Scientist: The target is a mycothiol-dependent maleylpyruvate isomerase metal-binding domain-containing protein from the Terrabacteria group: MKLDDLLREEDSGWTEFHRLLDPLSPTEAETPGYFPEGWSVKDLIGHLGSWLAEAGIALERIAAGTYRAGELDIDAKNDEFLEALRPLTLRETHAQAEAARAHTLRTLRSLPEVSEDAAWWIEKAGPAHYATHLPRLREWVEELRSGAFPAGDHV

The starting binder is a nanobody: QVQLVESGGALVQPGGSLRLSCAASGFTVSSASSRWYRQAPGKEREWVAGIARFNGKTSYEDSVKGRFTISRDDARNTVYLQMNSLKPEDTAVYYCAAILPIEDNILDSGRYWGQGTQVTVSS

Predicted starting complex, target first:
């Protein structure tokens, strides 16, 4: 995939993601229920940002000629990310995700060419990742705004 | 529906051995990362051992390396924790966990827990 196509897809997905977030209050963004294990939108923002940062690291290694495709333990990474994000505020989490995205896109633009590995990382951490979450995020935002999860969920 | 049921917890003397079982239903254990955790009284739950879904590699927390072995039996859809050379500090409720893709994206996963099995090591 060409650089311009990757950047266009990434921008489109990121823009739509934020369009869905815009109407949420901080309380709504921190309400558990996005996934059954109790994620909030804040956790989703942090999750996306953390994978964009990993993509940035992979791109830096590609540029340096030290990248090895291989044995990433994705589930261990997800655990590390959620633990590292727990003490952050929503504002800090969002700012960190924006910074990771900006750095990763800057690194992508600096590559002399977009290798297959570079394209894979951007697609998986960016456009494809956003696209996977957008349907559930759309549904969850509707649930939050309709009051589907009132205070004191049924017990 | 994903379900995990641990068994095999018991009272045992120091130096003894136990094998814990985690029977899975609603998914195939070969498609999930499997983990064992433990929670001692008054402590936070801590990771003990794992099998990664992407390549089947095992990993262990430092204090159990060489004593505990995690394994998987795909035919029985069951994950095991073989615990040898047990010490009083291994006393805990042991939990099995499965980590599955939430959606058709390799970067996303959900975690499912069993209800736990008590292991007590006392002289």
């Amino acid at each position: 995939m060409k650089l311009d196509d990757l950047l266009r897809e990434e921008d489109s997905g990121w823009t739509e993601f934020h369009r869905l977030l815009d109407p949420l209050s901080p309380t709504e963004a921190e309400t558990p229920g996005y996934f059954p294990e109790g994620w909030s939108v804040k956790d989703l923002i942090g999750h996306l940002g953390s994978w964009l940062a990993e993509a940035g690291i992979a791109l830096e290694r590609i540029a340096a000629g030290t990248y090895r495709a291989g044995e990433l333990d994705i589930d261990a990474k997800n655990d590390e990310f959620l633990e590292a994000l727990r003490p952050l505020t929503l504002r800090e989490t969002h700012a960190q995700a924006e910074a990771a995205r900006a750095h990763t896109l800057r690194t992508l633009r600096s590559l002399p060419e977009v290798s297959e590995d570079a394209a894979w990382w951007i697609e998986k951490a960016g456009p494809a990742h956003y696209a996977t979450h957008l349907p559930r995020l759309r549904e969850w935002v509707e649930e939050l705004r309709s009051g589907a999860f009132p205070a004191g969920d049924h017990v | 529906q994903v379900q995990l049921v641990e068994s095999g917890g018991a009272l045992v003397q120091p130096g003894g051995s136990l094998r814990l079982s985690c029977a899975a239903s609603g998914f195939t254990v070969s498609s999930a990362s499997s983990r064992w955790y433990r929670q001692a009284p008054g402590k936070e739950r801590e990771w003990v051992a794992g099998i990664a879904r992407f390549n089947g590699k095992t990993s262990y927390e430092d204090s159990v390396k060489g004593r505990f072995t995690i394994s998987r039996d795909d035919a029985r859809n069951t994950v095991y924790l073989q615990m040898n050379s047990l010490k009083p500090e291994d006393t805990a409720v042991y939990y099995c966990a499965a980590i599955l893709p939430i959606e058709d994206n390799i970067l996303d996963s959900g975690r499912y827990w069993g209800q736990g099995t008590q292991v007590t090591v006392s002289s």

What does the site look like?

Colleague: It is mostly helical, with an acidic stretch at target D73, D75 and D79, a hydrophobic patch around W51, I74 and W120, and histidines H47, H129 and H133. All three binder CDR loops meet the acidic stretch, while CDR3 covers the rest. Numbering is sequential along each chain, with no antibody scheme. Every structure and binding outcome here is computed rather than measured.

Scientist: Binder A52 in CDR2 just grazes target D73. Would A52S count as affinity-maturing?

Colleague: Yes, predicted affinity rises sharply, and this variant becomes the template for further mutations. The new hydroxyl hydrogen-bonds to target D73, probably anchoring CDR2. Binder F54 also gains packing against target D75, while binder S109 loses its hydrogen bond there.

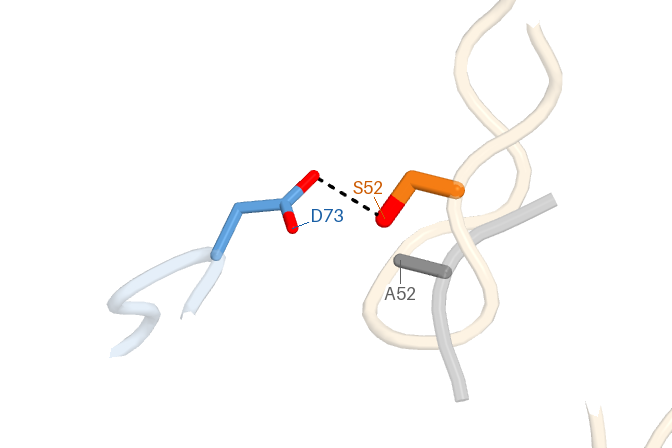
A52S beside target D73, with the old side chain gray, the new one orange and target residues blue. The close-ups each come from a single predicted structure, whose polar contacts are dashed; the text counts only contacts that most of the models share.

Scientist: Binder L107 in CDR3 nestles among target W51, I74, K124, A125 and H129, with a backbone hydrogen bond to N78. Does L107V improve binding?

Colleague: No, predicted binding is far worse. No reliable bound arrangement emerges, but the shorter valine, branched near the backbone, may fit that pocket poorly.

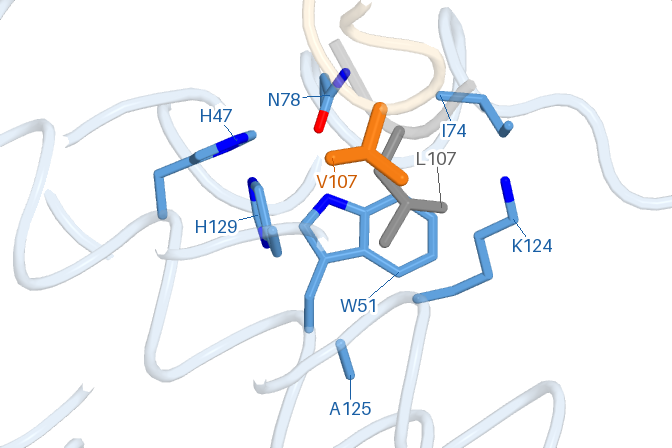
L107V among target H47, W51, I74, N78, K124, A125 and H129.

Scientist: Binder R35 in CDR1 and R111 in CDR3 both form salt bridges with target D79, and R111 has a backbone hydrogen bond to target E37. Is R35N+R111H likely to reinforce the interaction?

Colleague: No, it is expected to undermine it severely, and the binder's placement becomes uncertain. Losing both positive charges at target D79 is a plausible cause, though neither mutation can be blamed individually.

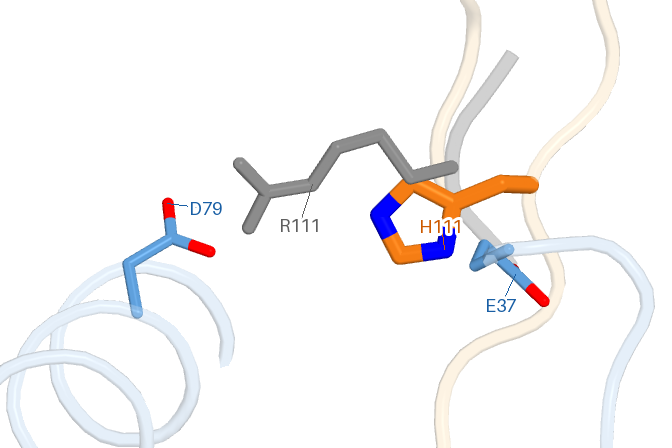
R111H with target E37 and D79.

Scientist: Binder F54 in CDR2 lies against target D73, I74 and D75. Would F54K mature affinity?

Colleague: No, it erodes predicted affinity. Lysine hydrogen-bonds to the backbone of target G70 and rests on L72 and D73, which apparently cannot replace the ring's packing on I74 and D75.

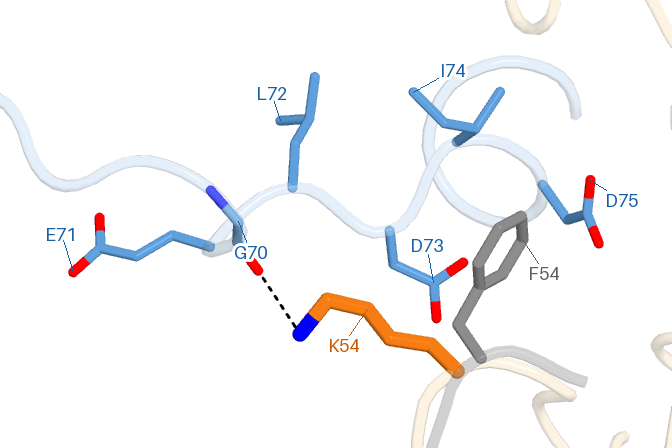
F54K beside target residues G70 through D75.

Scientist: Binder R53 in CDR2 forms a salt bridge with target D75. Does R53T improve binding?

Colleague: No, modelled binding is much worse, with no dependable pose. Threonine is short and uncharged, so the missing salt bridge is the likely reason.

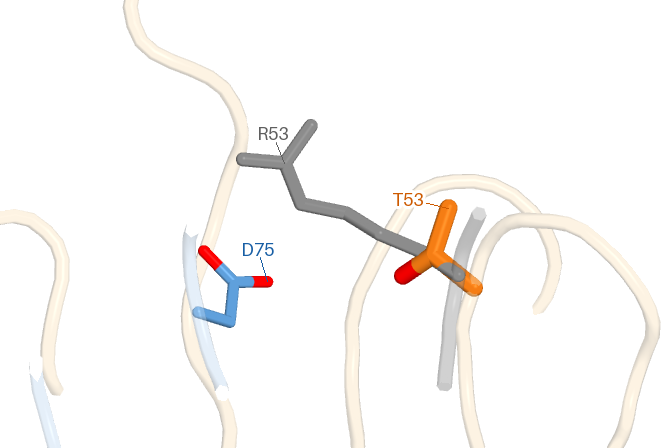
R53T laid onto the template's pose, near target D75.

Scientist: Binder I106 in CDR3 contacts target I74 and W120. Is I106V likely to reinforce the interaction?

Colleague: Yes, it is predicted to, and I106V joins the template. Valine only brushes target I74 and K124, so the contacts don't explain the gain.

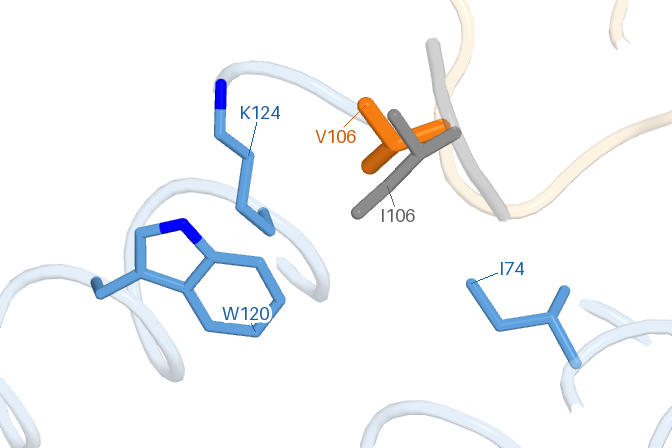
I106V with target I74, W120 and K124.

Scientist: Binder F54 still covers target D73, I74 and D75. Would F54N be an affinity-maturing change?

Colleague: No, computed affinity falls steeply. Asparagine hydrogen-bonds to the backbone of target L72, but probably offers too little surface to stand in for the ring.

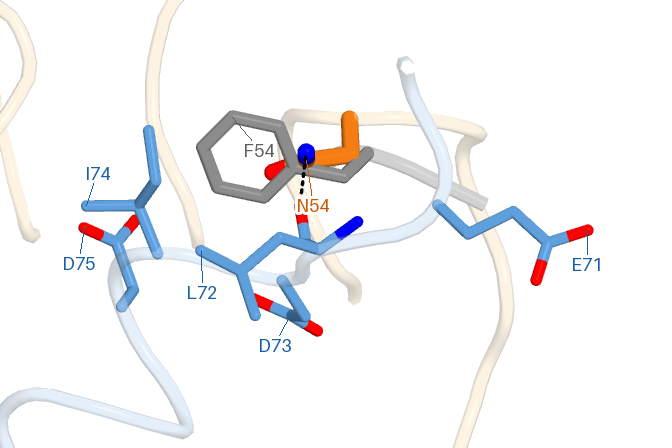
F54N beside target residues E71 through D75.

Scientist: In the binder's CDR3, N105 rests on target T132 and G110 skims target E37. Does N105S+G110R improve binding?

Colleague: Yes, predicted binding improves, and both mutations enter the template. Serine keeps the contact with target T132, while arginine lies against P36 and forms a salt bridge with E37. That charge pairing may help, but no variant separates the two mutations.

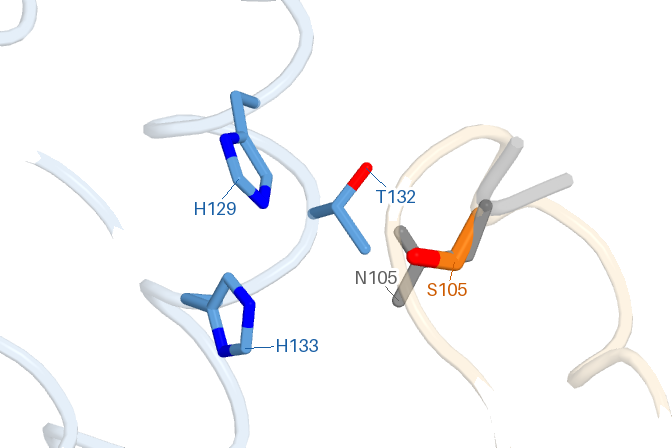
N105S with target H129, T132 and H133.

Scientist: Binder L107 now touches target W51, I74, A125 and H129, keeping its backbone bond to N78. Is L107M likely to strengthen the interaction?

Colleague: No, the prediction leaves it about as is, so leucine stays. Methionine trades target I74 for W120, W121 and K124 and keeps the other contacts, while binder R111 loses its backbone bond to target E37. The flexible hydrophobic chain seems to fit without any net benefit.

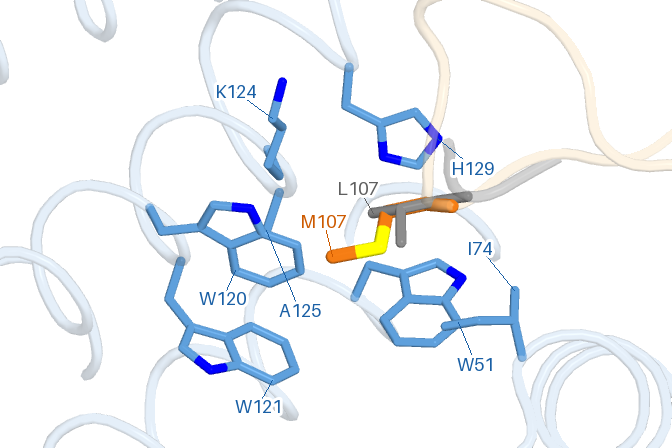
L107M among target W51, I74, W120, W121, K124, A125 and H129.

Scientist: Binder S33 in CDR1 sits against target D75 and hydrogen-bonds to it. Would S33K mature affinity?

Colleague: No, predicted affinity drops heavily, and no convincing complex forms. A positive charge beside aspartate looks attractive, but lysine is probably too long for a spot where serine already makes contact.

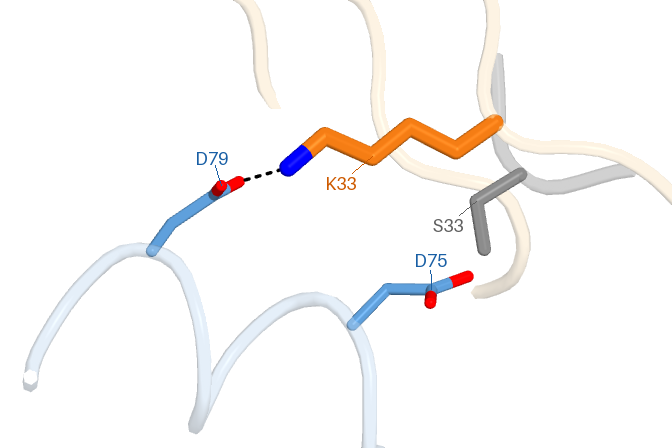
S33K with target D75 and D79.

Scientist: Binder L107 fills the pocket at target W51 and I74, and its neighbour D108 hydrogen-bonds to target H47, H129 and H133. Does L107V+D108T improve binding?

Colleague: No, modelled binding is worse. Valine keeps target W51, H129 and N78 but loses I74 and A125. Threonine retains the histidine bonds and adds target F35. Elsewhere, contacts shift: binder N55 gains a hydrogen bond to target E71, for instance, and binder D104 loses its backbone bond to target T132. Valine is the likelier culprit, since it hurts alone on an earlier template, but threonine's own effect is unknown.

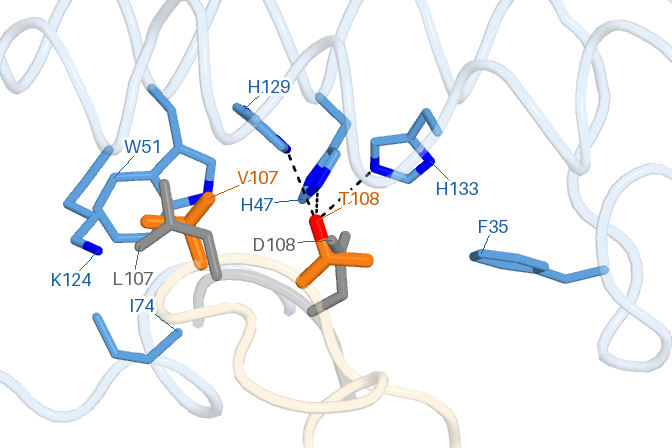
L107V+D108T among target F35, H47, W51, I74, K124, H129 and H133.

Scientist: On this template too, binder F54 lies across target D73, I74 and D75. Is F54K likely to reinforce the interaction here?

Colleague: No, it is again predicted to weaken it. Lysine shifts to target E71, L72 and D73, and binder L107 loses touch with target I74. The repeat suggests that the ring matters in both backgrounds.

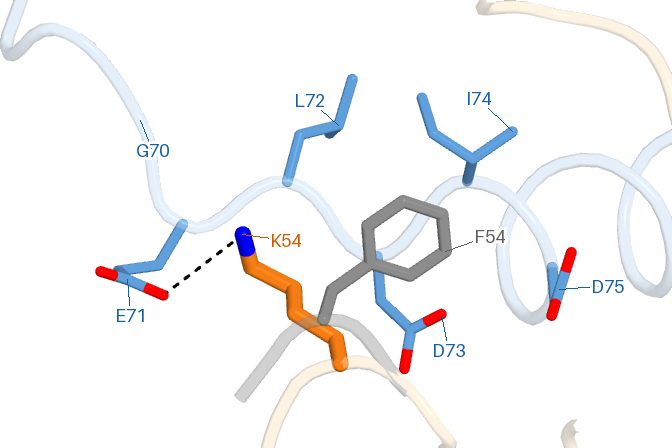
F54K with target residues G70 through D75.

Scientist: Binder I102 in CDR3 has no consistent target contact in the template. Would I102M count as affinity-maturing?

Colleague: No, computed affinity stays flat, and isoleucine remains. Methionine reaches target F35, but that contact appears to add little.

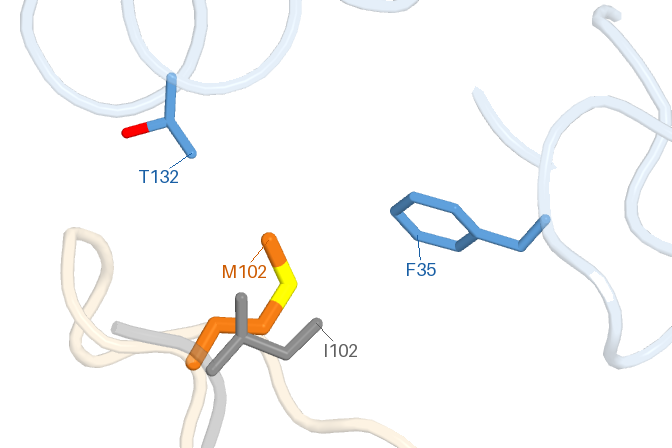
I102M near target F35 and T132.

Scientist: Binder R110 touches target P36 and pairs with E37, while binder R111 pairs with target D79 and has a backbone bond to E37. Does R110E+R111I improve binding?

Colleague: No, predicted binding worsens. Glutamate hardly meets target E37, and isoleucine merely rests against it. Losing both salt bridges and placing an acid near an acid probably explains this, though each mutation's share is unclear.

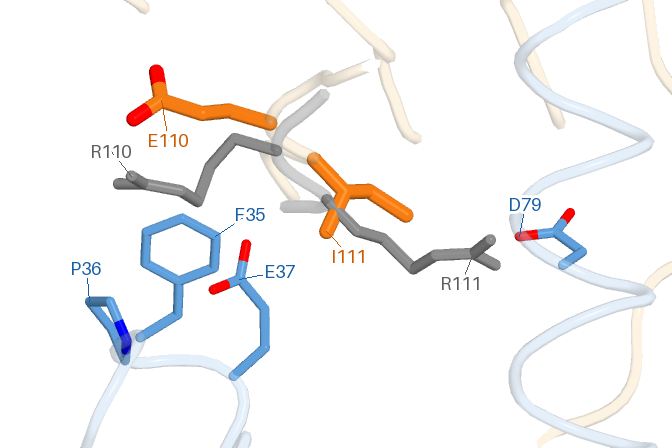
R110E+R111I with target F35, P36, E37 and D79.

Scientist: Binder L107 contacts target W51, I74, A125, H129 and N78. Is L107I likely to reinforce the interaction?

Colleague: No, it is expected to undermine it badly. Isoleucine keeps all of those except target A125. Binder D104 loses its backbone bond to target T132, and binder R110 picks up target F35. These modest shifts hardly account for so large a drop. With valine also poor and methionine tolerated, the pocket may disfavor branching at the beta carbon.

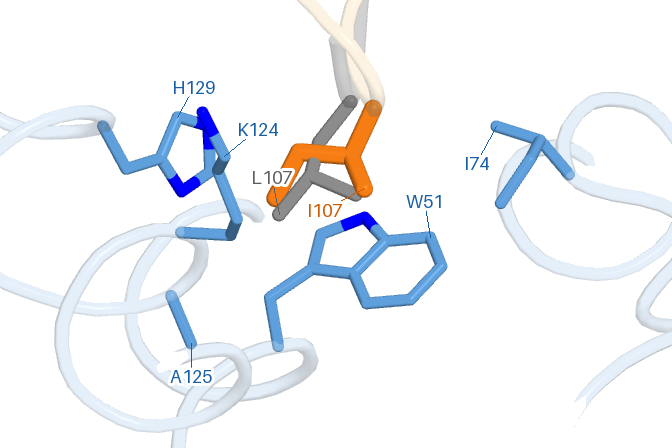
L107I among target W51, I74, K124, A125 and H129.

Scientist: Binder F54 spans target D73, I74 and D75. Would F54R mature affinity?

Colleague: No, it greatly erodes predicted affinity. Arginine hydrogen-bonds to the backbones of target G70 and L72 and lies along E71 to D73. Binder L107 loses target I74, while binder R110 gains target F35. Like lysine and asparagine, arginine gives up packing on target I74 and D75, which seems to outweigh any new polar contacts.

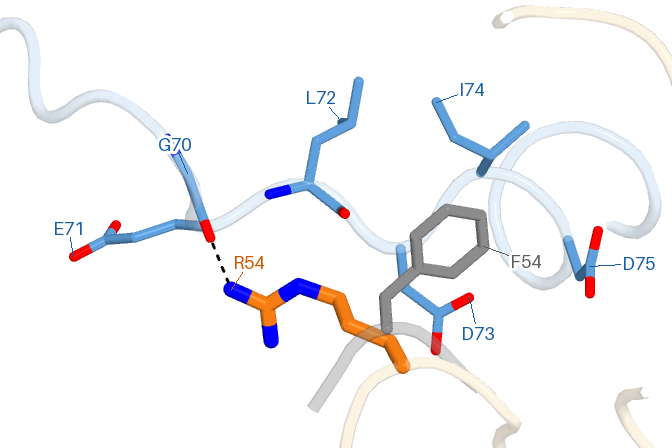
F54R beside target residues G70 through D75.

Scientist: Which design comes out best overall?

Colleague: The one carrying A52S+N105S+I106V+G110R is predicted to bind far better than the start. In its confidently modelled interface, binder V106 settles against target W120 and K124, and binder S109 again hydrogen-bonds to target D75. Its sequence is: QVQLVESGGALVQPGGSLRLSCAASGFTVSSASSRWYRQAPGKEREWVAGISRFNGKTSYEDSVKGRFTISRDDARNTVYLQMNSLKPEDTAVYYCAAILPIEDSVLDSRRYWGQGTQVTVSS

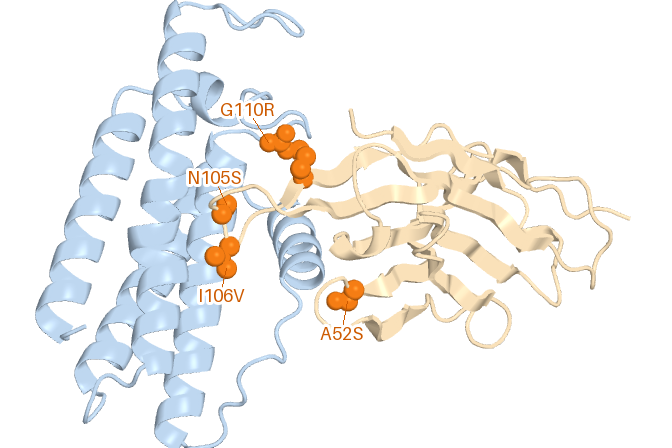
The final complex, with the target pale blue, the binder pale orange and side chains that differ from the start as orange spheres.

Scientist: So what does this target want from a binder?

Colleague: The predictions favor arginines facing its acids: binder R53 at target D75, and binder R35 and R111 at target D79. Binder R110 at target E37 fits that pattern, although only R53 is assessed alone. Close to target D75 and D73, they favor small hydrogen-bonding serines at binder positions 33 and 52.

For packing, they favor phenylalanine at binder position 54, leucine or methionine at 107, and valine over isoleucine at 106. Binder D108 supplies hydrogen bonds to the target's histidines, and binder position 102 accepts either isoleucine or methionine.

They argue against beta-branched residues at binder position 107, polar or charged replacements for F54, lysine at 33, and stripping away the salt-bridging arginines. Even on this acidic surface, positive charge appears to help only where the side chain fits and displaces no useful packing.